Scientist: The target is a bacterial protein with a TfoX N-terminal domain, and the binder is a nanobody directed at a patch of its strands and loops.

The target sequence is: MSRQFADHICDVLSPLGPVTARAMFGGFGIYLDGLMFGLIAWDTLFLKADDGNRAMFEDAGAARFKPWEDRPMTMPYWEVPADVLEDGAQLCAWGRAAFDAALRTRKPKSKRTGKGRR

The starting nanobody is: QVQLQESGGGLVMTGGSLRLSCAVSGRTYSIYAIAWFRQAPGKEREFVSGMSWIFGGTYSADSVKDRFTISRDKTKNTVYLQMNSLKPEDTAVYYCAAQVDIERPGITTPGVYDYWGQGTQVTVSS

Co-folded model of the target and the binder:
Amino acid sequence: MSRQFADHICDVLSPLGPVTARAMFGGFGIYLDGLMFGLIAWDTLFLKADDGNRAMFEDAGAARFKPWEDRPMTMPYWEVPADVLEDGAQLCAWGRAAFDAALRTRKPKSKRTGKGRR
Amino acid sequence: QVQLQESGGGLVMTGGSLRLSCAVSGRTYSIYAIAWFRQAPGKEREFVSGMSWIFGGTYSADSVKDRFTISRDKTKNTVYLQMNSLKPEDTAVYYCAAQVDIERPGITTPGVYDYWGQGTQVTVSS
């Protein structure tokens, strides 16, 4: 079920490019160009958001991924509504926005801790 | 800041069992996964077993998956490695490590783990 679901998501998102699913503890990460922009856990697809695309999730009433009820843990992943998941064109649009968010928030591999300039 | 402290290592005979503990403290809300690695003298660290701190999924290296079990106590910030049917080749320093960046691929690669304990020695004698 989970691998088949992950493969299906990658197939639907293939207009974005060579999207792949990689196994992780308890689910799958969804990647393009080495960047994770989606997450599958509990047979549920979550897509990455930042300030640039969060409104589309909020406007659709999508829930943010919150693994603990009693902790202030936040993850920048939002549940994809069923109607978006079932519409390939919509899923591609949401996936493109999620990948753009991943690009905006990515960290370089060799990023050094900056010193104060003053 | 996350601190990890291993315990439970020691000397055990071939075929015996040990349970390692990894006590986790500090900013534990940021942790995605905890994994055990081991390093024998003259060898590179290798992945042993790991689990999602938040999703509960586990994964173990093929060489140990039928003998070692990773688990956690949900009422404590403690991860366990139950090691059964121990062999001399299991002799190593065992480290627990924490990954905070869920997006970094390579869950069996030491470089994706941000915090490390000091290690606990396991010695399996004939």

How do they meet?

Colleague: Numbering each chain sequentially, not by an antibody scheme, target Phe25 is surrounded by the binder's framework and all three of its variable loops, or CDRs. CDR2 also meets target Trp42, Phe65 and Trp68, while CDR3 reaches target Tyr31, Lys48 and Tyr77. Every structure and outcome here is a computer prediction, with nothing measured in a lab.

Scientist: What happens in the trial pairing p.Ile102Ser and p.Pro105Ala in CDR3?

Colleague: It ranks far worse than the start. Binder Ile102 originally rests against target Met24 and Met75, and binder Pro105 against target Arg22 and Tyr31. The variant cannot be placed reliably. Smaller side chains probably give up useful nonpolar contact, but neither swap can be blamed alone.

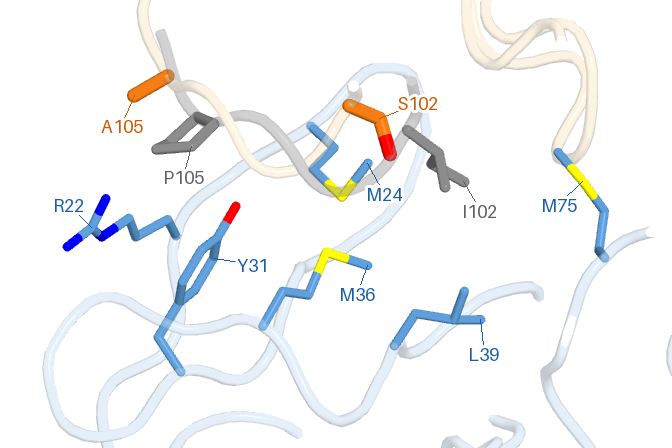
The p.Ile102Ser and p.Pro105Ala swaps, with old side chains gray, new ones orange, and target residues including Arg22, Met24, Tyr31 and Met75 blue. These views use one predicted model apiece and draw its polar contacts as dashes; the text follows the consensus of the predictions, so the two can differ.

Scientist: And p.Tyr32Phe in CDR1?

Colleague: It is predicted to be tolerated, and the start remains the running best. The tyrosine contacts target Met24 and Phe25 and hydrogen-bonds to the latter's backbone. Phenylalanine, lacking the hydroxyl, meets target Met75 instead, which suggests that the original bond is dispensable.

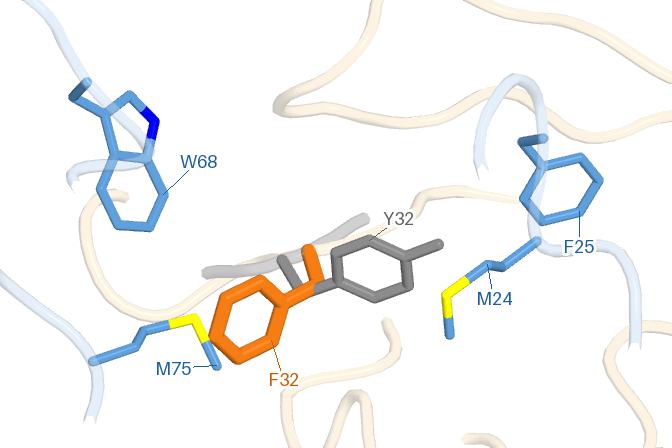
The p.Tyr32Phe swap with target Met24, Phe25, Trp68 and Met75.

Scientist: What about p.Tyr29His in the same loop?

Colleague: The ranking is about level, so the swap is not kept. Tyrosine only grazes target Trp68 and Met73, and histidine brushes those and Arg71. Neither ring seems to contribute much.

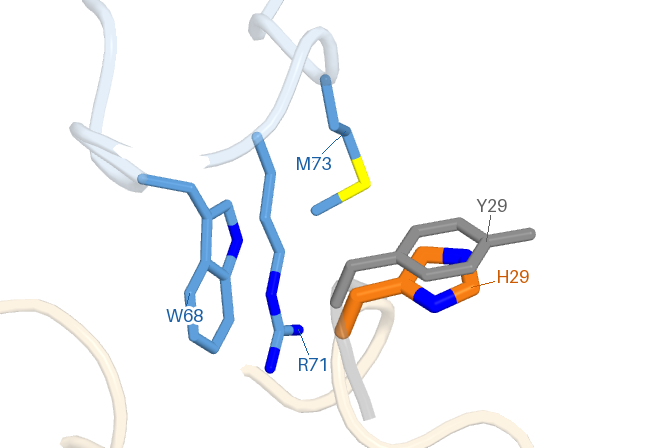
The p.Tyr29His swap with target Trp68, Arg71 and Met73.

Scientist: How do p.Trp53Leu and p.Phe55Leu fare together in CDR2?

Colleague: They give a predicted gain and become part of the running best. At binder position 53, firm contact with target Trp68 dwindles to a light touch. At binder position 55, leucine keeps target Trp42 and Phe65 but trades Leu39 and Ala41 for Gly26. Smaller hydrophobic side chains may let the loop settle more comfortably, though the credit belongs to the pair.

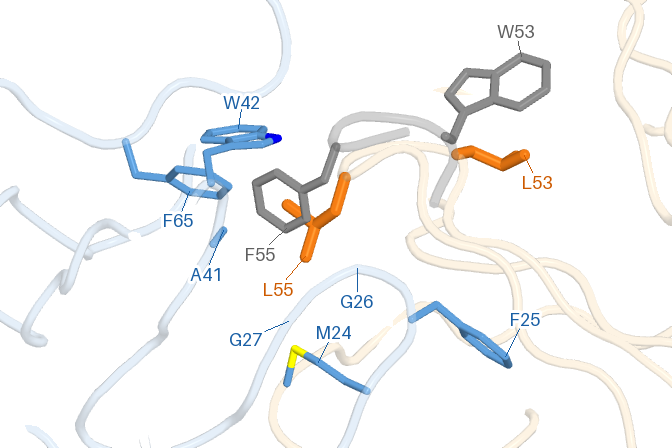
The p.Trp53Leu and p.Phe55Leu swaps with target residues including Gly26, Ala41, Trp42 and Phe65.

Scientist: What comes of p.Ser30Thr in CDR1 with p.Ser52Asp in CDR2?

Colleague: A large predicted loss. Binder Ser30 hardly reaches target Met73, whereas binder Ser52 lies against target Phe25. A negative charge beside that nonpolar ring could be costly, but the swaps come together and there is no trustworthy model of the new complex.

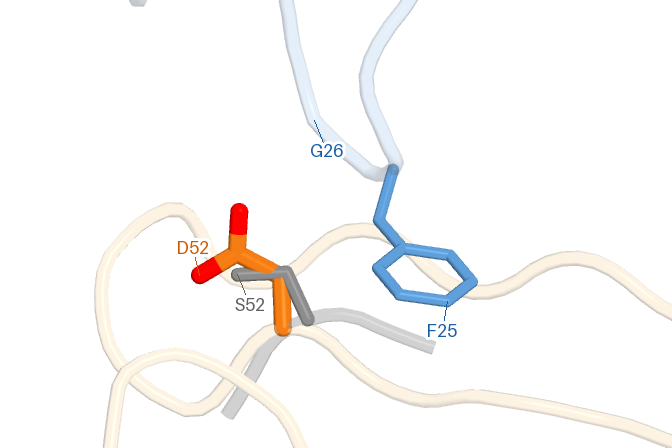
The p.Ser52Asp swap with target Phe25 and Gly26.

Scientist: What does p.Tyr32Gly do in CDR1?

Colleague: It is predicted to be advantageous and is carried forward. The tyrosine's contacts with target Met24 and Phe25 disappear, and glycine merely skims target Arg71. However, the backbones of binder Tyr29 and Ile31 now hydrogen-bond to that arginine, and binder Leu53 forms a backbone-to-backbone bond with target Glu69. Since phenylalanine here makes little difference, the room or flexibility from removing the whole side chain may be what lets these loops meet.

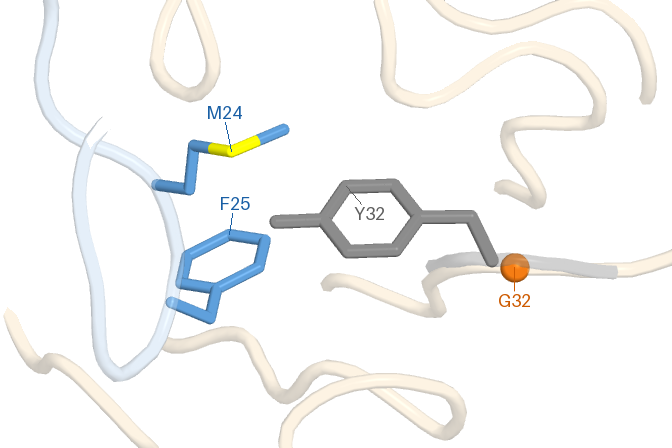
The p.Tyr32Gly swap with target Met24 and Phe25.

Scientist: How does p.Ile54Tyr in CDR2 compare with that design?

Colleague: It is a poorer predicted binder. Tyrosine retains the isoleucine's contacts with target Phe65, Pro67, Arg71 and Met75 and its backbone bond with Trp68, and adds Met73. Yet binder Leu53 loses target Glu69, binder Tyr29 loses target Pro72, and binder Arg72 approaches the similarly charged target Arg71. The bulkier ring may unsettle its neighbours.

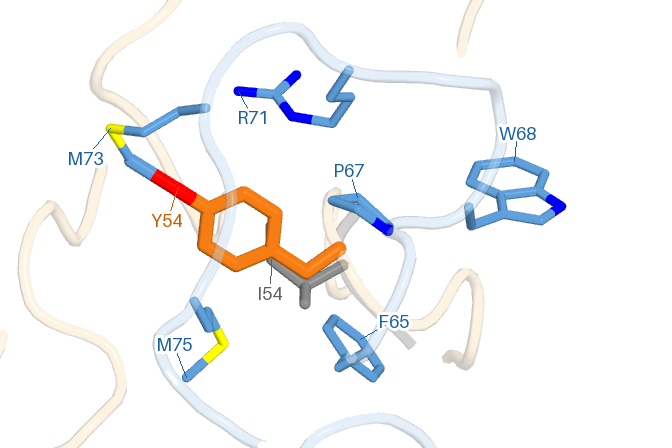
The p.Ile54Tyr swap with target Phe65, Pro67, Trp68, Arg71, Met73 and Met75.

Scientist: And p.Asp114Glu in CDR3?

Colleague: It ranks about the same and is not adopted. Neither acidic side chain has a lasting contact with the target. Elsewhere, the backbone of binder Thr28 gains a bond to target Arg71 while binder Leu53 loses its bond to target Glu69, among other shifts that may offset one another.

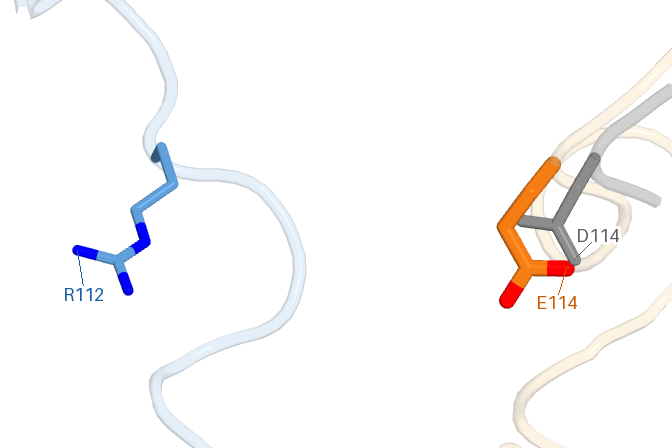
The p.Asp114Glu swap with target Arg112.

Scientist: What about the trial combining p.Leu55Phe in CDR2 and p.Ile102Tyr in CDR3?

Colleague: The pair is predicted to be tolerated, leaving the running best unchanged. The restored phenylalanine shares leucine's contacts with target Met24, Gly26, Leu39 and Phe65, adding Gly27 and Ala41 but losing Phe25 and a backbone bond to Trp42. The tyrosine keeps target Met75 and exchanges Met24 for Tyr77. Both positions seem to accommodate rings, although opposing effects could be cancelling.

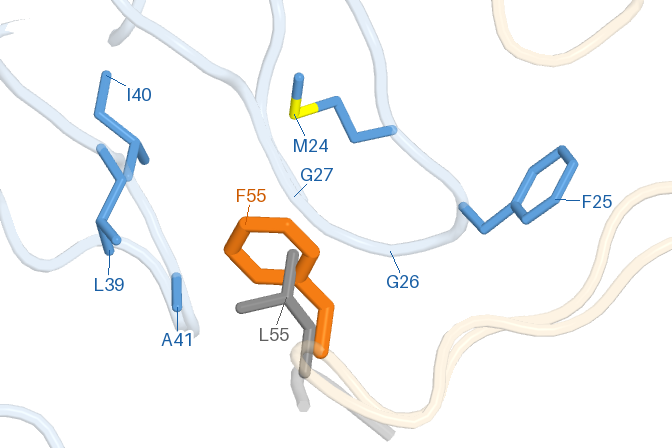
The p.Leu55Phe swap with target residues including Met24, Gly26, Leu39 and Ala41.

Scientist: How does p.Ile107Gln in CDR3 turn out?

Colleague: It ranks better and becomes the running best. Like isoleucine, glutamine lies against target Met24 and Phe25, but it also hydrogen-bonds to the Phe25 backbone. Nearby, binder Glu103 picks up target Met75 and binder Ile102 lets go of target Met24. The new bond plausibly explains the gain, since even a hydrophobic patch has polar backbone groups that an amide can satisfy.

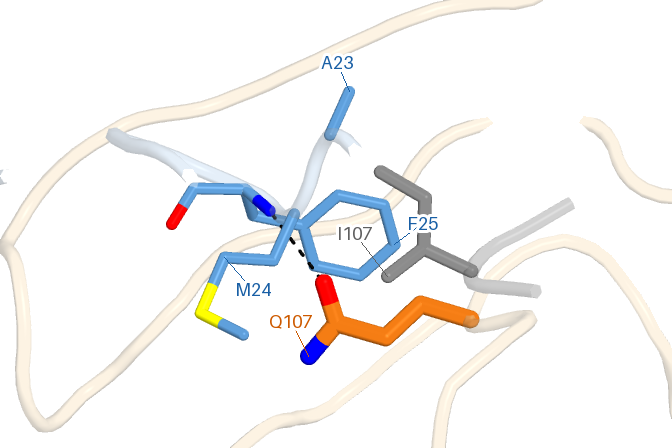
The p.Ile107Gln swap with target Ala23, Met24 and Phe25.

Scientist: And p.Glu103Thr in that loop?

Colleague: It is predicted to be damaging. Glutamate forms a salt bridge with target Lys48, hydrogen-bonds to target Tyr77, and contacts that ring along with Met36 and Met75. Threonine preserves only the Met36 contact and a bond from its own backbone to target Tyr31. Being short and neutral, it probably cannot replace the acid's reach or charge.

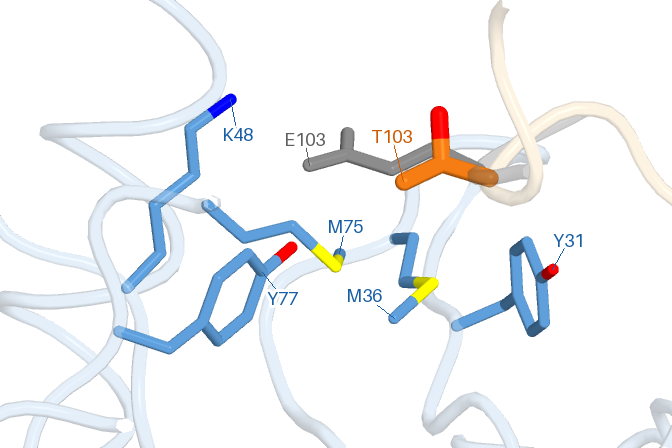
The p.Glu103Thr swap with target Tyr31, Met36, Lys48, Met75 and Tyr77.

Scientist: What follows from p.Tyr113Val, further along CDR3?

Colleague: A predicted loss. Tyrosine makes only glancing contact with target Phe25, and valine makes none that persists. That small difference does not really explain the result; the ring might instead support the loop's shape.

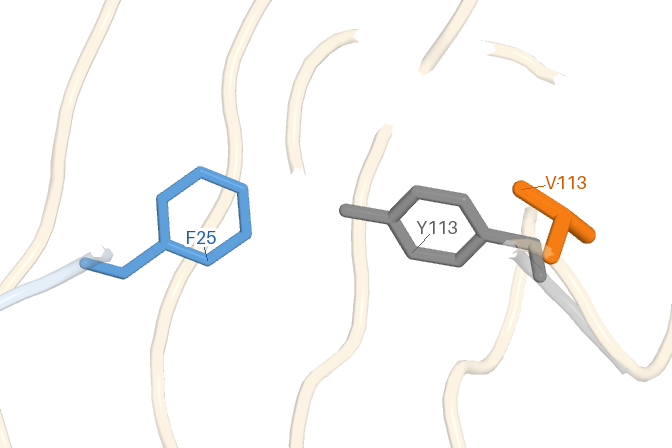
The p.Tyr113Val swap with target Phe25.

Scientist: What does p.Gly57Arg do in CDR2?

Colleague: It makes a far poorer predicted binder. The glycine sits just within reach of target Phe25 and Gly26, and with arginine no dependable arrangement emerges. There may be too little room for a long, charged side chain beside that target loop.

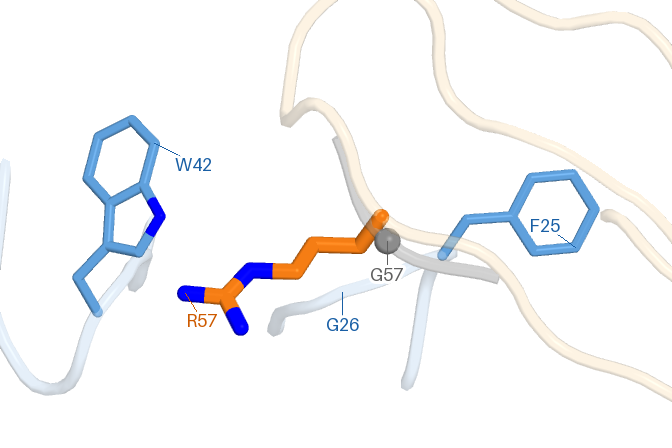
The p.Gly57Arg swap with target Phe25, Gly26 and Trp42.

Scientist: How about p.Ile31Arg in CDR1 together with p.Glu103Tyr in CDR3?

Colleague: That trial ranks far worse. In the running best, binder Ile31 bonds through its backbone to target Arg71, and binder Glu103 pairs with target Lys48. The variant's placement is uncertain. Tyrosine cannot make that salt bridge, and the new arginine might repel the target's, but their shares of the loss are unknown.

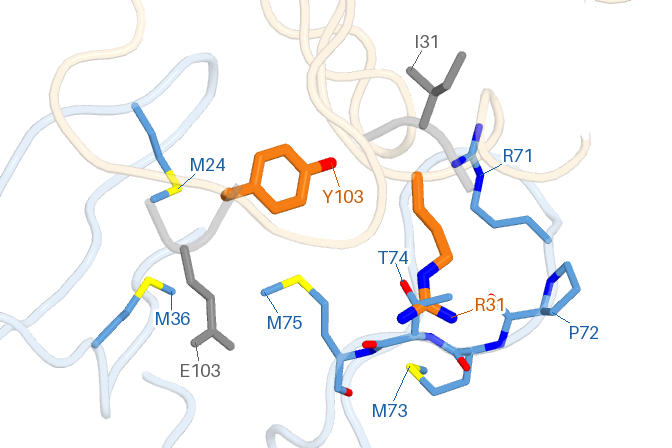
The p.Ile31Arg and p.Glu103Tyr variant laid onto the earlier design's pose, with target residues including Met36, Arg71 and Met75.

Scientist: And p.Ile102Lys with p.Pro105Ala in CDR3?

Colleague: Together they are predicted to be severely damaging. Beforehand, binder Ile102 touches target Met75 and binder Pro105 touches target Arg22 and Tyr31; afterwards the complex is too uncertain to read. Lysine may suit the nonpolar surroundings poorly, and alanine lacks proline's rigid ring. The alanine also appears in the first trial's large loss, but never alone.

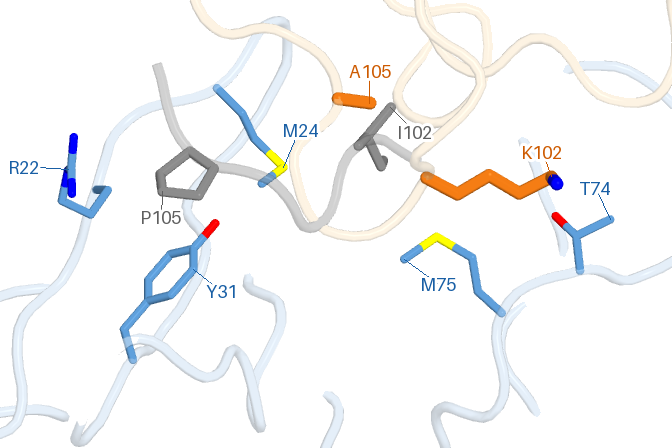
The p.Ile102Lys and p.Pro105Ala variant laid onto the earlier design's pose, with target residues including Arg22, Tyr31 and Met75.

Scientist: What happens with p.Asp101Arg and p.Pro105Ile, also in CDR3?

Colleague: The predicted loss is large. Binder position 101 gives up a faint contact with target Lys107, and binder position 105 leaves target Arg22 and Tyr31 for Met24. Although binder Gly57 gains a backbone bond with target Phe25, binder Glu103 loses its salt bridge and binder Leu55 its bond to target Trp42. Proline may help position CDR3, but the charge reversal could also be responsible.

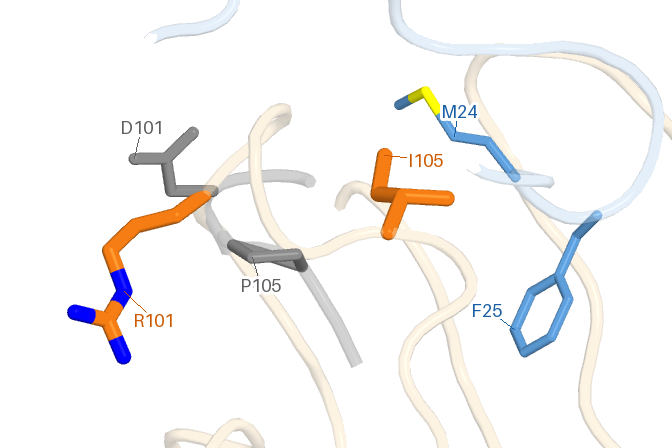
The p.Asp101Arg and p.Pro105Ile swaps, with the old binder laid onto the new pose beside target Met24 and Phe25.

Scientist: Which design is best overall?

Colleague: The one carrying p.Tyr32Gly, p.Trp53Leu, p.Phe55Leu and p.Ile107Gln. It ranks far better than the start, and its interface is predicted with confidence.

Its sequence is: QVQLQESGGGLVMTGGSLRLSCAVSGRTYSIGAIAWFRQAPGKEREFVSGMSLILGGTYSADSVKDRFTISRDKTKNTVYLQMNSLKPEDTAVYYCAAQVDIERPGQTTPGVYDYWGQGTQVTVSS

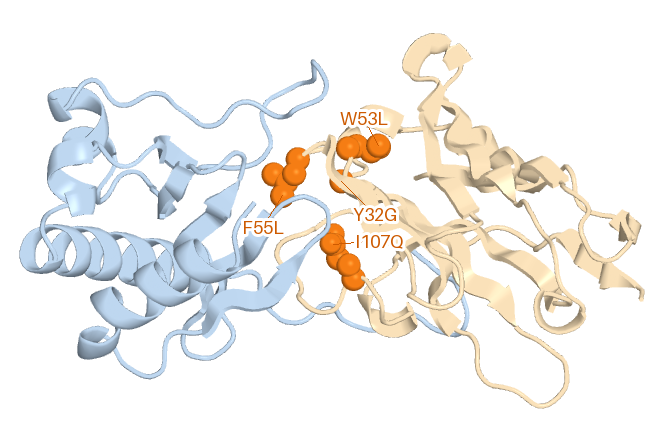
The whole final complex, with the target pale blue, the binder pale orange, and side chains that differ from the start as orange spheres.

Scientist: So what does this target want from a binder?

Colleague: The predictions favor enclosing target Phe25 with binder Ala33, Phe47, Ser52 and Tyr59, plus a glutamine at 107 that both rests against it and bonds to its backbone. In CDR3, they favor a long acidic side chain at 103 for target Lys48 and Tyr77. Paired swaps suggest, less firmly, keeping Pro105 and a hydrophobic or aromatic residue at 102.

In CDR1 and CDR2, they lean toward less bulk: glycine at 32, leucines together at 53 and 55, and isoleucine over tyrosine at 54. That combination supports modelled hydrogen bonds from the binder's backbone to target Trp68, Glu69 and Arg71.

They argue against giving up the binder's Glu103 salt bridge, putting arginine at 57, shrinking Tyr113 to valine and, more tentatively, placing charges at 31, 52 or 102.